Mutations in a nanobody modelled against a LytR/AlgR family transcriptional regulator

Target, a Eubacteriales LytR/AlgR family regulator (possibly a single domain of it): MKLICREGDVNLTKDNFVYAESELHYVSIWVLENDALQKYSLRITLDGLEKQITVSDIWRIHKSFLVNATYVKAIRRYGVNLTTGNILSVSRAKYNAIQQKYTEYNRKICK

Starting nanobody (VHH): DVQLVESGGGLVQPGGSLRLSCAASESLSKYAMMAWYRQGPGEQRELVAVIRNGVPPQYADSVKGRFTISRDNAKNMVYLLMSNLRPEDTAVYYCNRYNGTPWGQGTQVTVSS

The site comprised target helix residues, including Thr70, Tyr71, Asn106, Ile109 and Cys110, strand residues Leu32 and Lys73, and loop residues such as Lys14, Asp15, Asp35 and Thr83. Both chains are numbered sequentially, without an antibody numbering scheme. All structures and binding outcomes here were computed, and none was measured experimentally. Each mutant was compared with its parent, the best design up to that point.

The mutant carrying S29T, A32W, Y59F and N99Q came out far behind the starting nanobody in the prediction and had no reliable pose. In the parent, CDR1 Ser29 hydrogen-bonded to target Asp35, and Ala32 lay against target Thr70 and Tyr71, while positions 59 and 99 were peripheral. Tryptophan may have been too large for alanine's space, although no mutation was isolated.

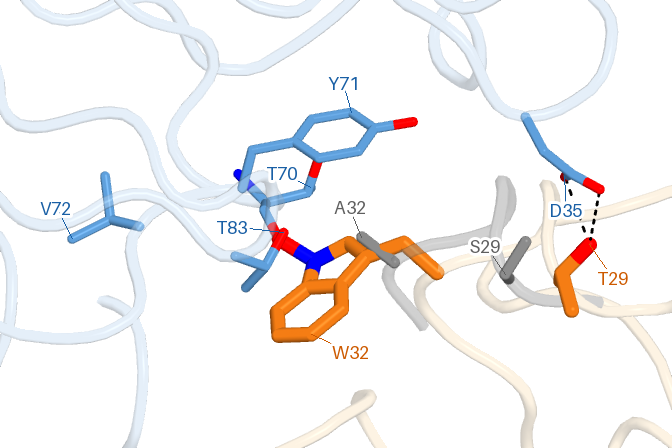
A32W and S29T near target Asp35, Thr70 and Tyr71, with old side chains gray, new ones orange and target residues blue. The close-ups each come from a single predicted structure, whose polar contacts are dashed; a bond that most other predictions lack is treated as absent in the text.

Combining Y31F, N53H, Y59I and N99Q put the mutant ahead in the prediction, and it became the parent. Binder Phe31 rested on target Asp15 as tyrosine had, so the hydroxyl appeared dispensable. Binder residues 53, 59 and 99 still only grazed the target, while binder Val50 gained packing on target Cys110. These small differences did not reveal which mutation helped.

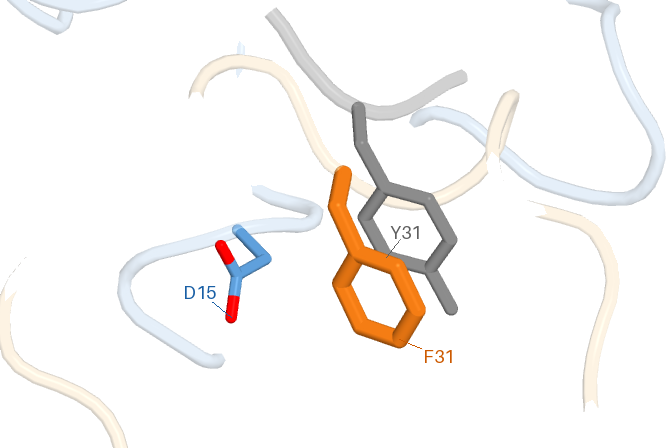
Y31F beside target Asp15.

With K30R, M33I, H53R and Q58N, the prediction fell behind the parent, and no dependable pose emerged. Binder Met33 had packed on target Thr70 and Ile109, and binder Gln58 had hydrogen-bonded to the backbone of target Asn106 while lying against Ile109 and Cys110. Both replacements were shorter and may have lacked the necessary reach.

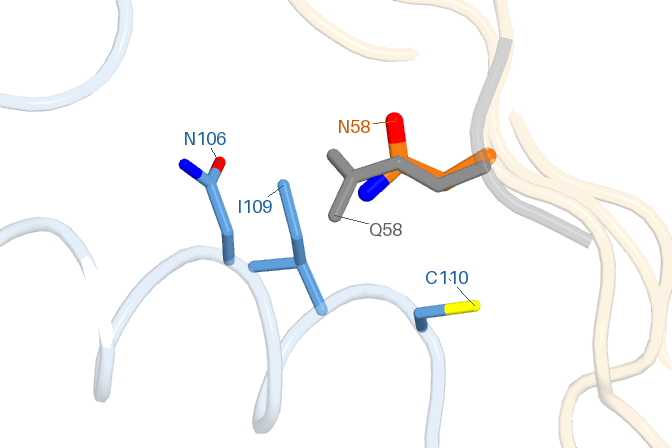
Q58N with target Asn106, Ile109 and Cys110.

K30R alone came out level with the parent and was not kept. Like lysine, the arginine only brushed target Asp15, Leu32 and Tyr71, adding a faint touch on Asp35. This mutation was therefore unlikely to explain the preceding loss by itself.

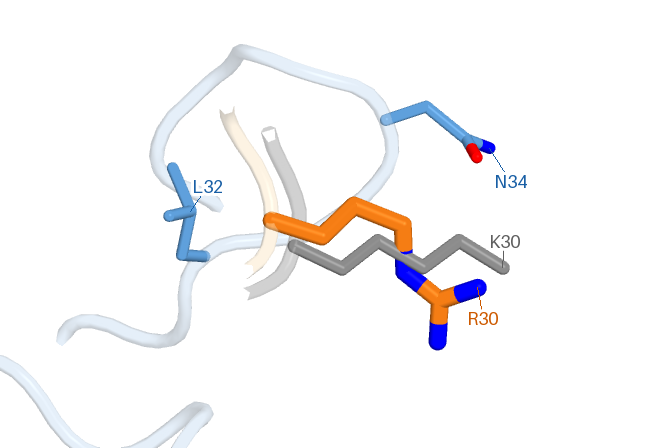
K30R near target Leu32 and Asn34.

S29N, M33Q, Q58L and R97H together finished far behind in the prediction, without a trustworthy pose. The mutant placed a polar amide where binder Met33 had met hydrophobic target Ile109, and removed the hydrogen-bonding group of binder Gln58. It also replaced CDR3 Arg97, which had formed a salt bridge with target Asp15, albeit near the like charge of Lys14. Any of these could have contributed.

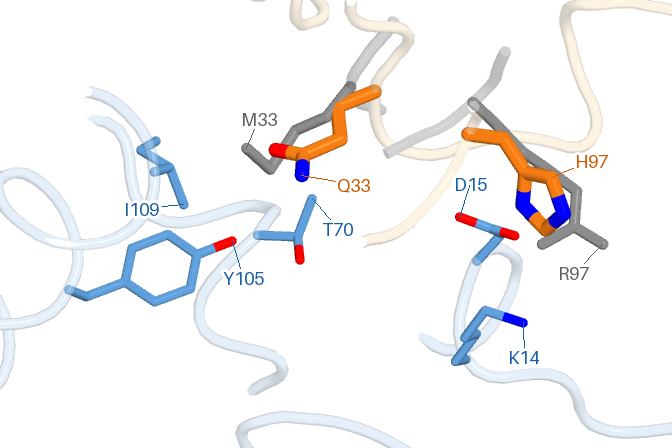
M33Q and R97H with target Lys14, Asp15, Thr70 and Ile109.

The single mutation Y98Q left the nanobody far behind its parent, and the model could not place it with confidence. CDR3 Tyr98 had packed on target Ile109 and hydrogen-bonded through its backbone to target Lys14. Because glutamine retains that backbone, the loss of the ring's broad packing surface was the likelier cause.

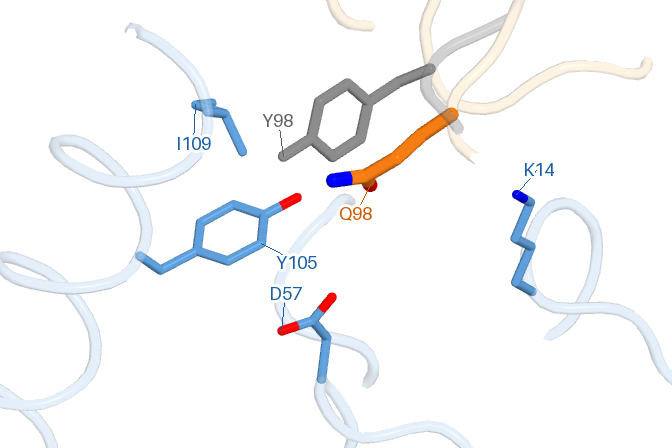
Y98Q among target Lys14, Tyr105 and Ile109.

H53T made no appreciable difference to the prediction and was set aside. Histidine and threonine both skimmed target Thr83, and binder Arg52 picked up packing on that residue. This edge of CDR2 seemed to tolerate either side chain.

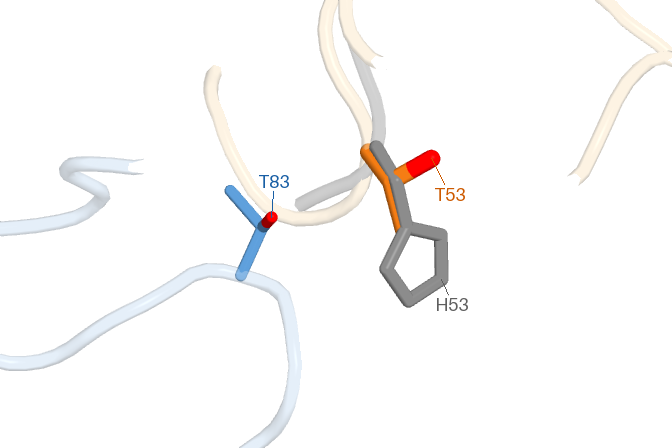
H53T beside target Thr83.

For S29H, the prediction was about even with the parent, which was retained. Binder His29 gave up serine's hydrogen bond to target Asp35, making only light contact there and with Leu32, while binder Gln99 gained a backbone hydrogen bond to target Lys14. The serine's bond was apparently expendable.

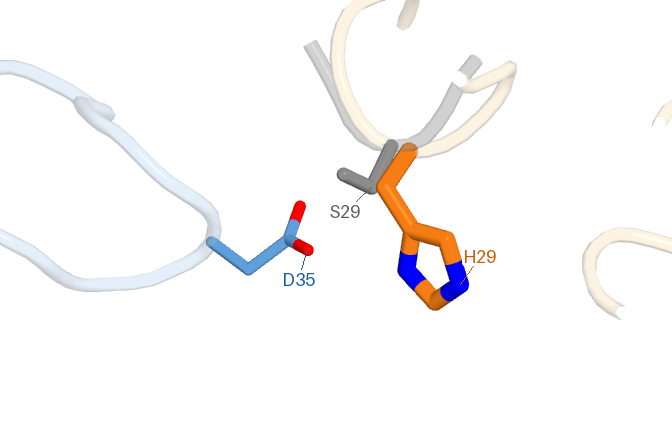
S29H beside target Asp35.

S29G came out far ahead in the prediction and became the new parent. Glycine hardly touched target Asp35, but the backbone of binder Lys30 now hydrogen-bonded to it, and binder Phe31 gained packing on target Leu32 and Asp35. Binder Ala32 lost its packing on target Tyr71, as did binder Leu47 and Val50 on target Cys110. Histidine had also removed the serine's bond without any benefit, so the gain probably arose from glycine's small size or backbone freedom, which could let CDR1 settle against the target.

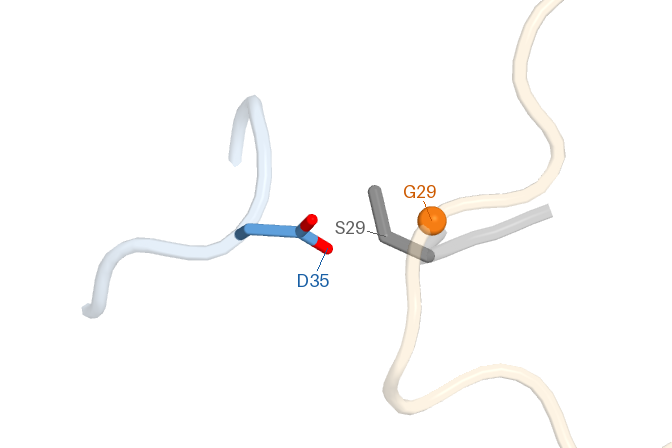
S29G beside target Asp35.

Y98T dropped far behind this parent in the prediction, and the pose shifted. Binder Thr98 still packed on target Ile109 but lost the backbone hydrogen bond to Lys14, and binder Leu47, Val50 and Gln58 all lost their packing on Ile109. New hydrogen bonds, from binder Tyr37 to the Ile109 backbone and from the binder Gln99 backbone to Lys14, did not compensate. Together with Y98Q, this suggested that the large ring helped seat the nanobody around Ile109.

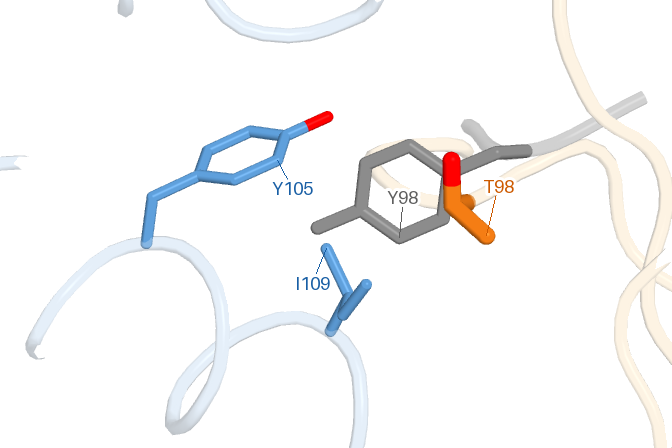
Y98T with target Tyr105 and Ile109.

The R52Y mutant also came out far behind, again in a displaced pose. CDR2 Arg52 had hydrogen-bonded to target Asn106 and the backbone of Val72, whereas tyrosine merely packed on Lys73 and Thr83. Binder Val50, Val55 and Gln58 each lost packing as well. A rigid ring apparently could not substitute for a long side chain ending in several hydrogen-bond donors.

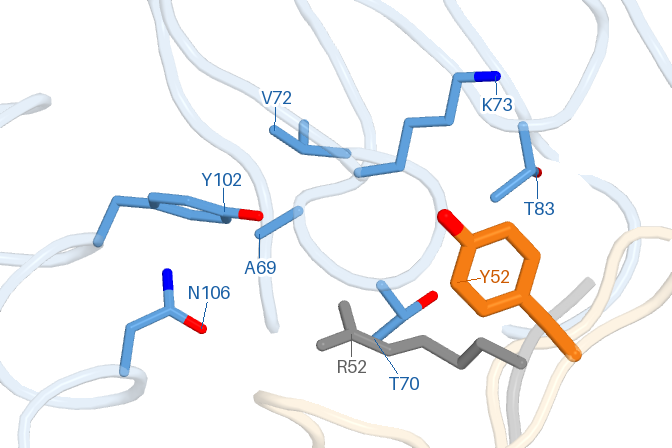
R52Y among target Val72, Lys73, Thr83 and Asn106.

V55T put the design far behind in the prediction and yielded no credible pose. Binder Val55 had packed on target Lys73, whose side chain is largely hydrocarbon. Threonine has nearly the same shape but exchanges a methyl for a hydroxyl, which suggested that this contact needed to be nonpolar.

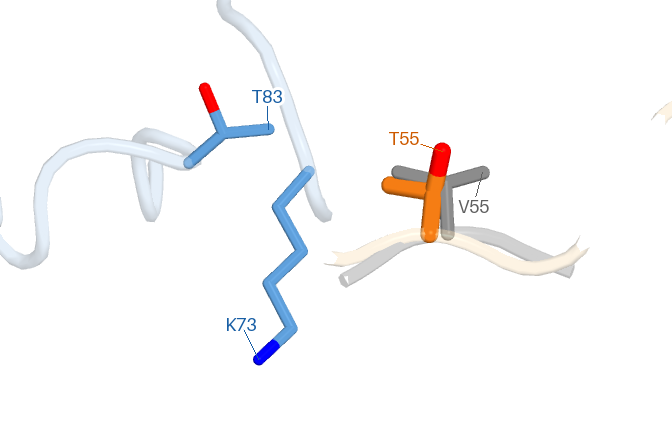
V55T near target Lys73 and Thr83.

A mutant with G29Y, V55L, I59T and R97K trailed the parent by a wide margin. Binder Leu55 kept the packing on target Lys73, Thr59 remained peripheral, and Lys97 made a salt bridge with target Asp15, which Arg97 scarcely reached in this parent. However, the Lys30 backbone bond and the Phe31 packing gained with S29G disappeared. That reversal implicated Tyr29, though it was not tested alone.

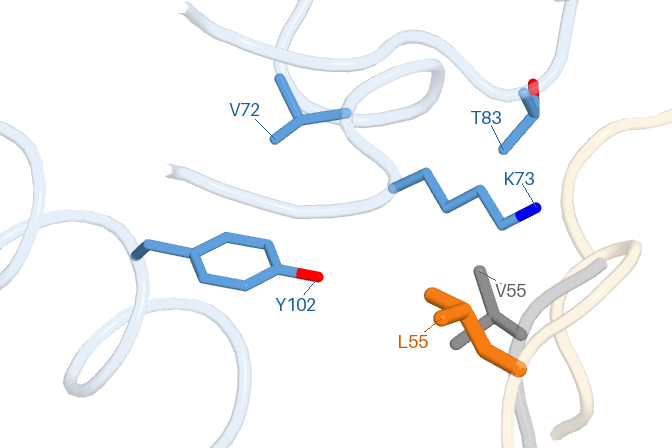
V55L with target Val72, Lys73, Thr83 and Tyr102.

M33R, V50L, R52Y and Y98F jointly came out far behind, with no well-defined pose. Binder residues 33, 50 and 98 had all packed on target Ile109, and Arg33 introduced a charge into that hydrophobic cluster. Since R52Y had been costly by itself, the other mutations, including the conservative Y98F, could not be judged.

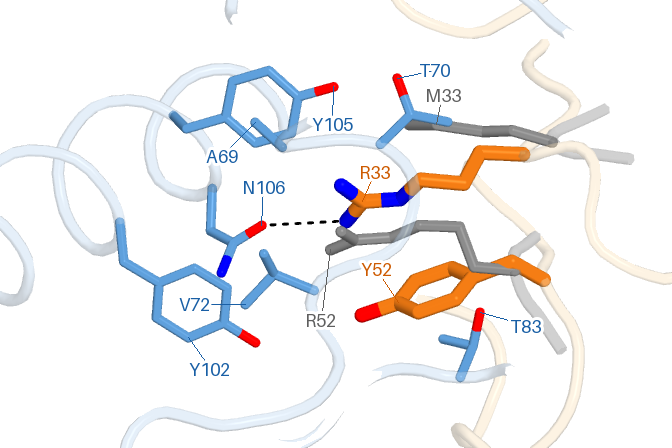
R52Y and M33R near target Thr70, Val72 and Asn106.

The prediction placed F31Y, R52Y, Q99K and G100E far behind the parent and gave no firm pose. Binder Phe31 had been nestled among target Leu32, Asp35, Tyr71, Thr83 and Thr84, where an added hydroxyl might fit poorly. Binder positions 99 and 100 had only fringed the site near target Lys14. Here too, R52Y could have accounted for the result.

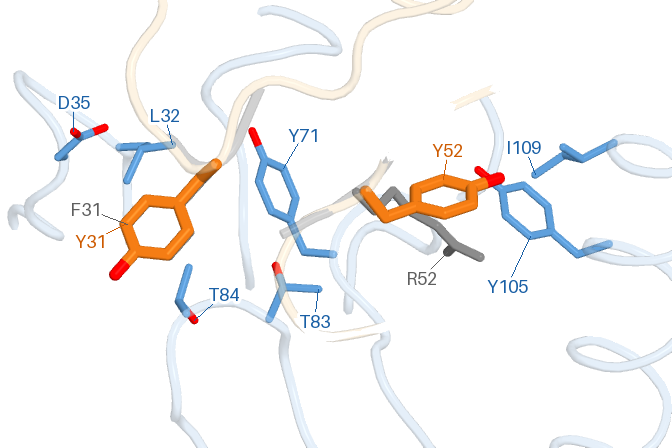
F31Y and R52Y, laid onto the parent's pose, with target Leu32, Asp35, Tyr71 and Thr83.

R52I by itself came out far behind and could not be positioned reliably. The isoleucine side chain could offer no hydrogen bond to target Val72 or Asn106. With aromatic and aliphatic replacements both faring poorly, arginine's reach and polar tip appeared to be what mattered.

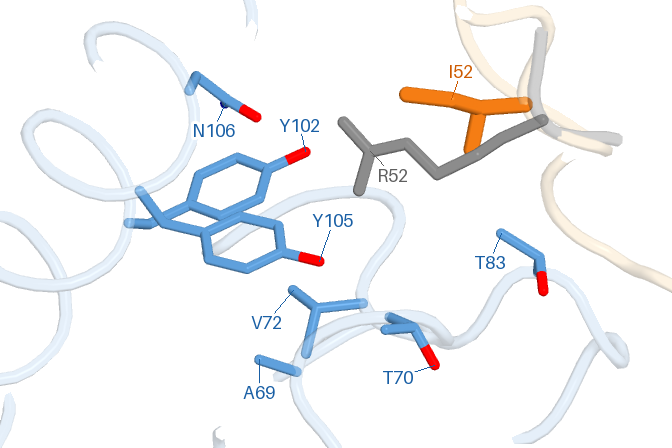
R52I, laid onto the parent's pose, near target Val72, Tyr102 and Asn106.

Introducing K30R, M33I, H53N and I59Y left the mutant far behind in the prediction. Binder Arg30 kept the backbone bond to target Asp35 and added packing, Asn53 hydrogen-bonded to the backbone of target Thr83, and Tyr59 stayed marginal. Binder Ile33, however, packed only on target Thr70, losing Ile109. Binder Leu47 moved from target Ile109 to Cys110, and binder Gln58 and Asp61 lost packing on target Cys110 and Lys111, respectively. Weaker coverage of Ile109 plausibly outweighed the additions, although M33I was not isolated.

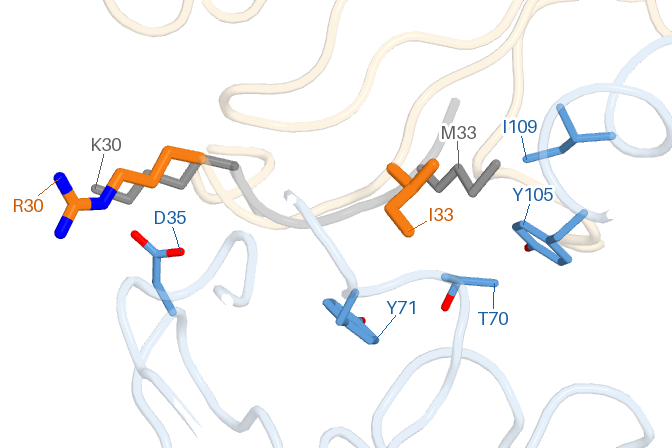
M33I and K30R with target Asp35, Thr70 and Ile109.

The combination of F31M, V50I, H53R and Q99A came out far behind, and its pose was uncertain. Flexible methionine may have filled the space of binder Phe31 less well than a flat ring, and binder Ile50 added bulk against target Ile109. Positions 53 and 99 had made little contact, but the individual effects remained unresolved.

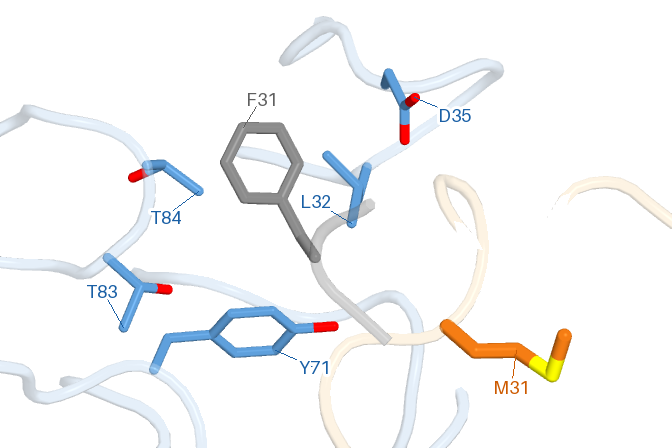
F31M, laid onto the parent's pose, among target Leu32, Asp35, Tyr71, Thr83 and Thr84.

The best design overall carried S29G, Y31F, N53H, Y59I and N99Q. It came out far ahead of the starting nanobody in the prediction, with a moderately confident interface.

Final nanobody: DVQLVESGGGLVQPGGSLRLSCAASESLGKFAMMAWYRQGPGEQRELVAVIRHGVPPQIADSVKGRFTISRDNAKNMVYLLMSNLRPEDTAVYYCNRYQGTPWGQGTQVTVSS

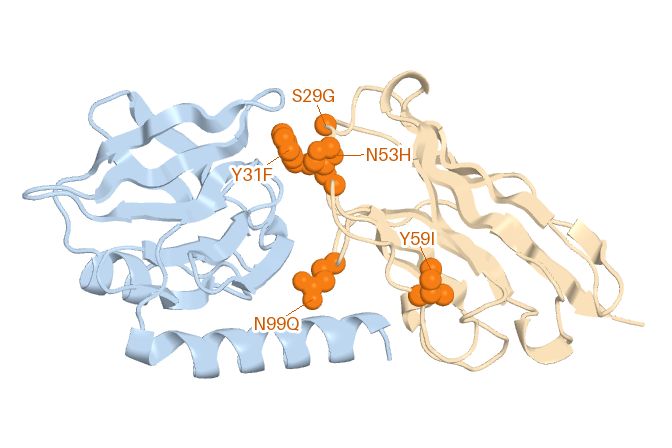
The final complex, with the target pale blue, the binder pale orange and side chains that differ from the start as orange spheres.

For this target, the predictions favored hydrophobic enclosure of Ile109 by binder Met33, Leu47, Val50 and the large ring of Tyr98, whose backbone also bonded to target Lys14. In CDR2, they favored a long hydrogen-bond donor, Arg52, directed at target Val72 and Asn106, and nonpolar Val55 against target Lys73. In CDR1, they favored Gly29, accompanied by a Lys30 backbone bond to target Asp35 and Phe31 packing around target Leu32 and Tyr71. The best model also joined binder Gln58 to target Asn106 and binder Asp61 to target Lys111, though neither position was tested alone. Conservative change at binder position 30 and threonine at 53 were tolerated. The predictions argued against smaller polar residues at 98, tyrosine or isoleucine at 52 and a hydroxyl at 55, and, on the weaker evidence of combined mutations, against bulky rings at 29 or 32 and replacement of Met33.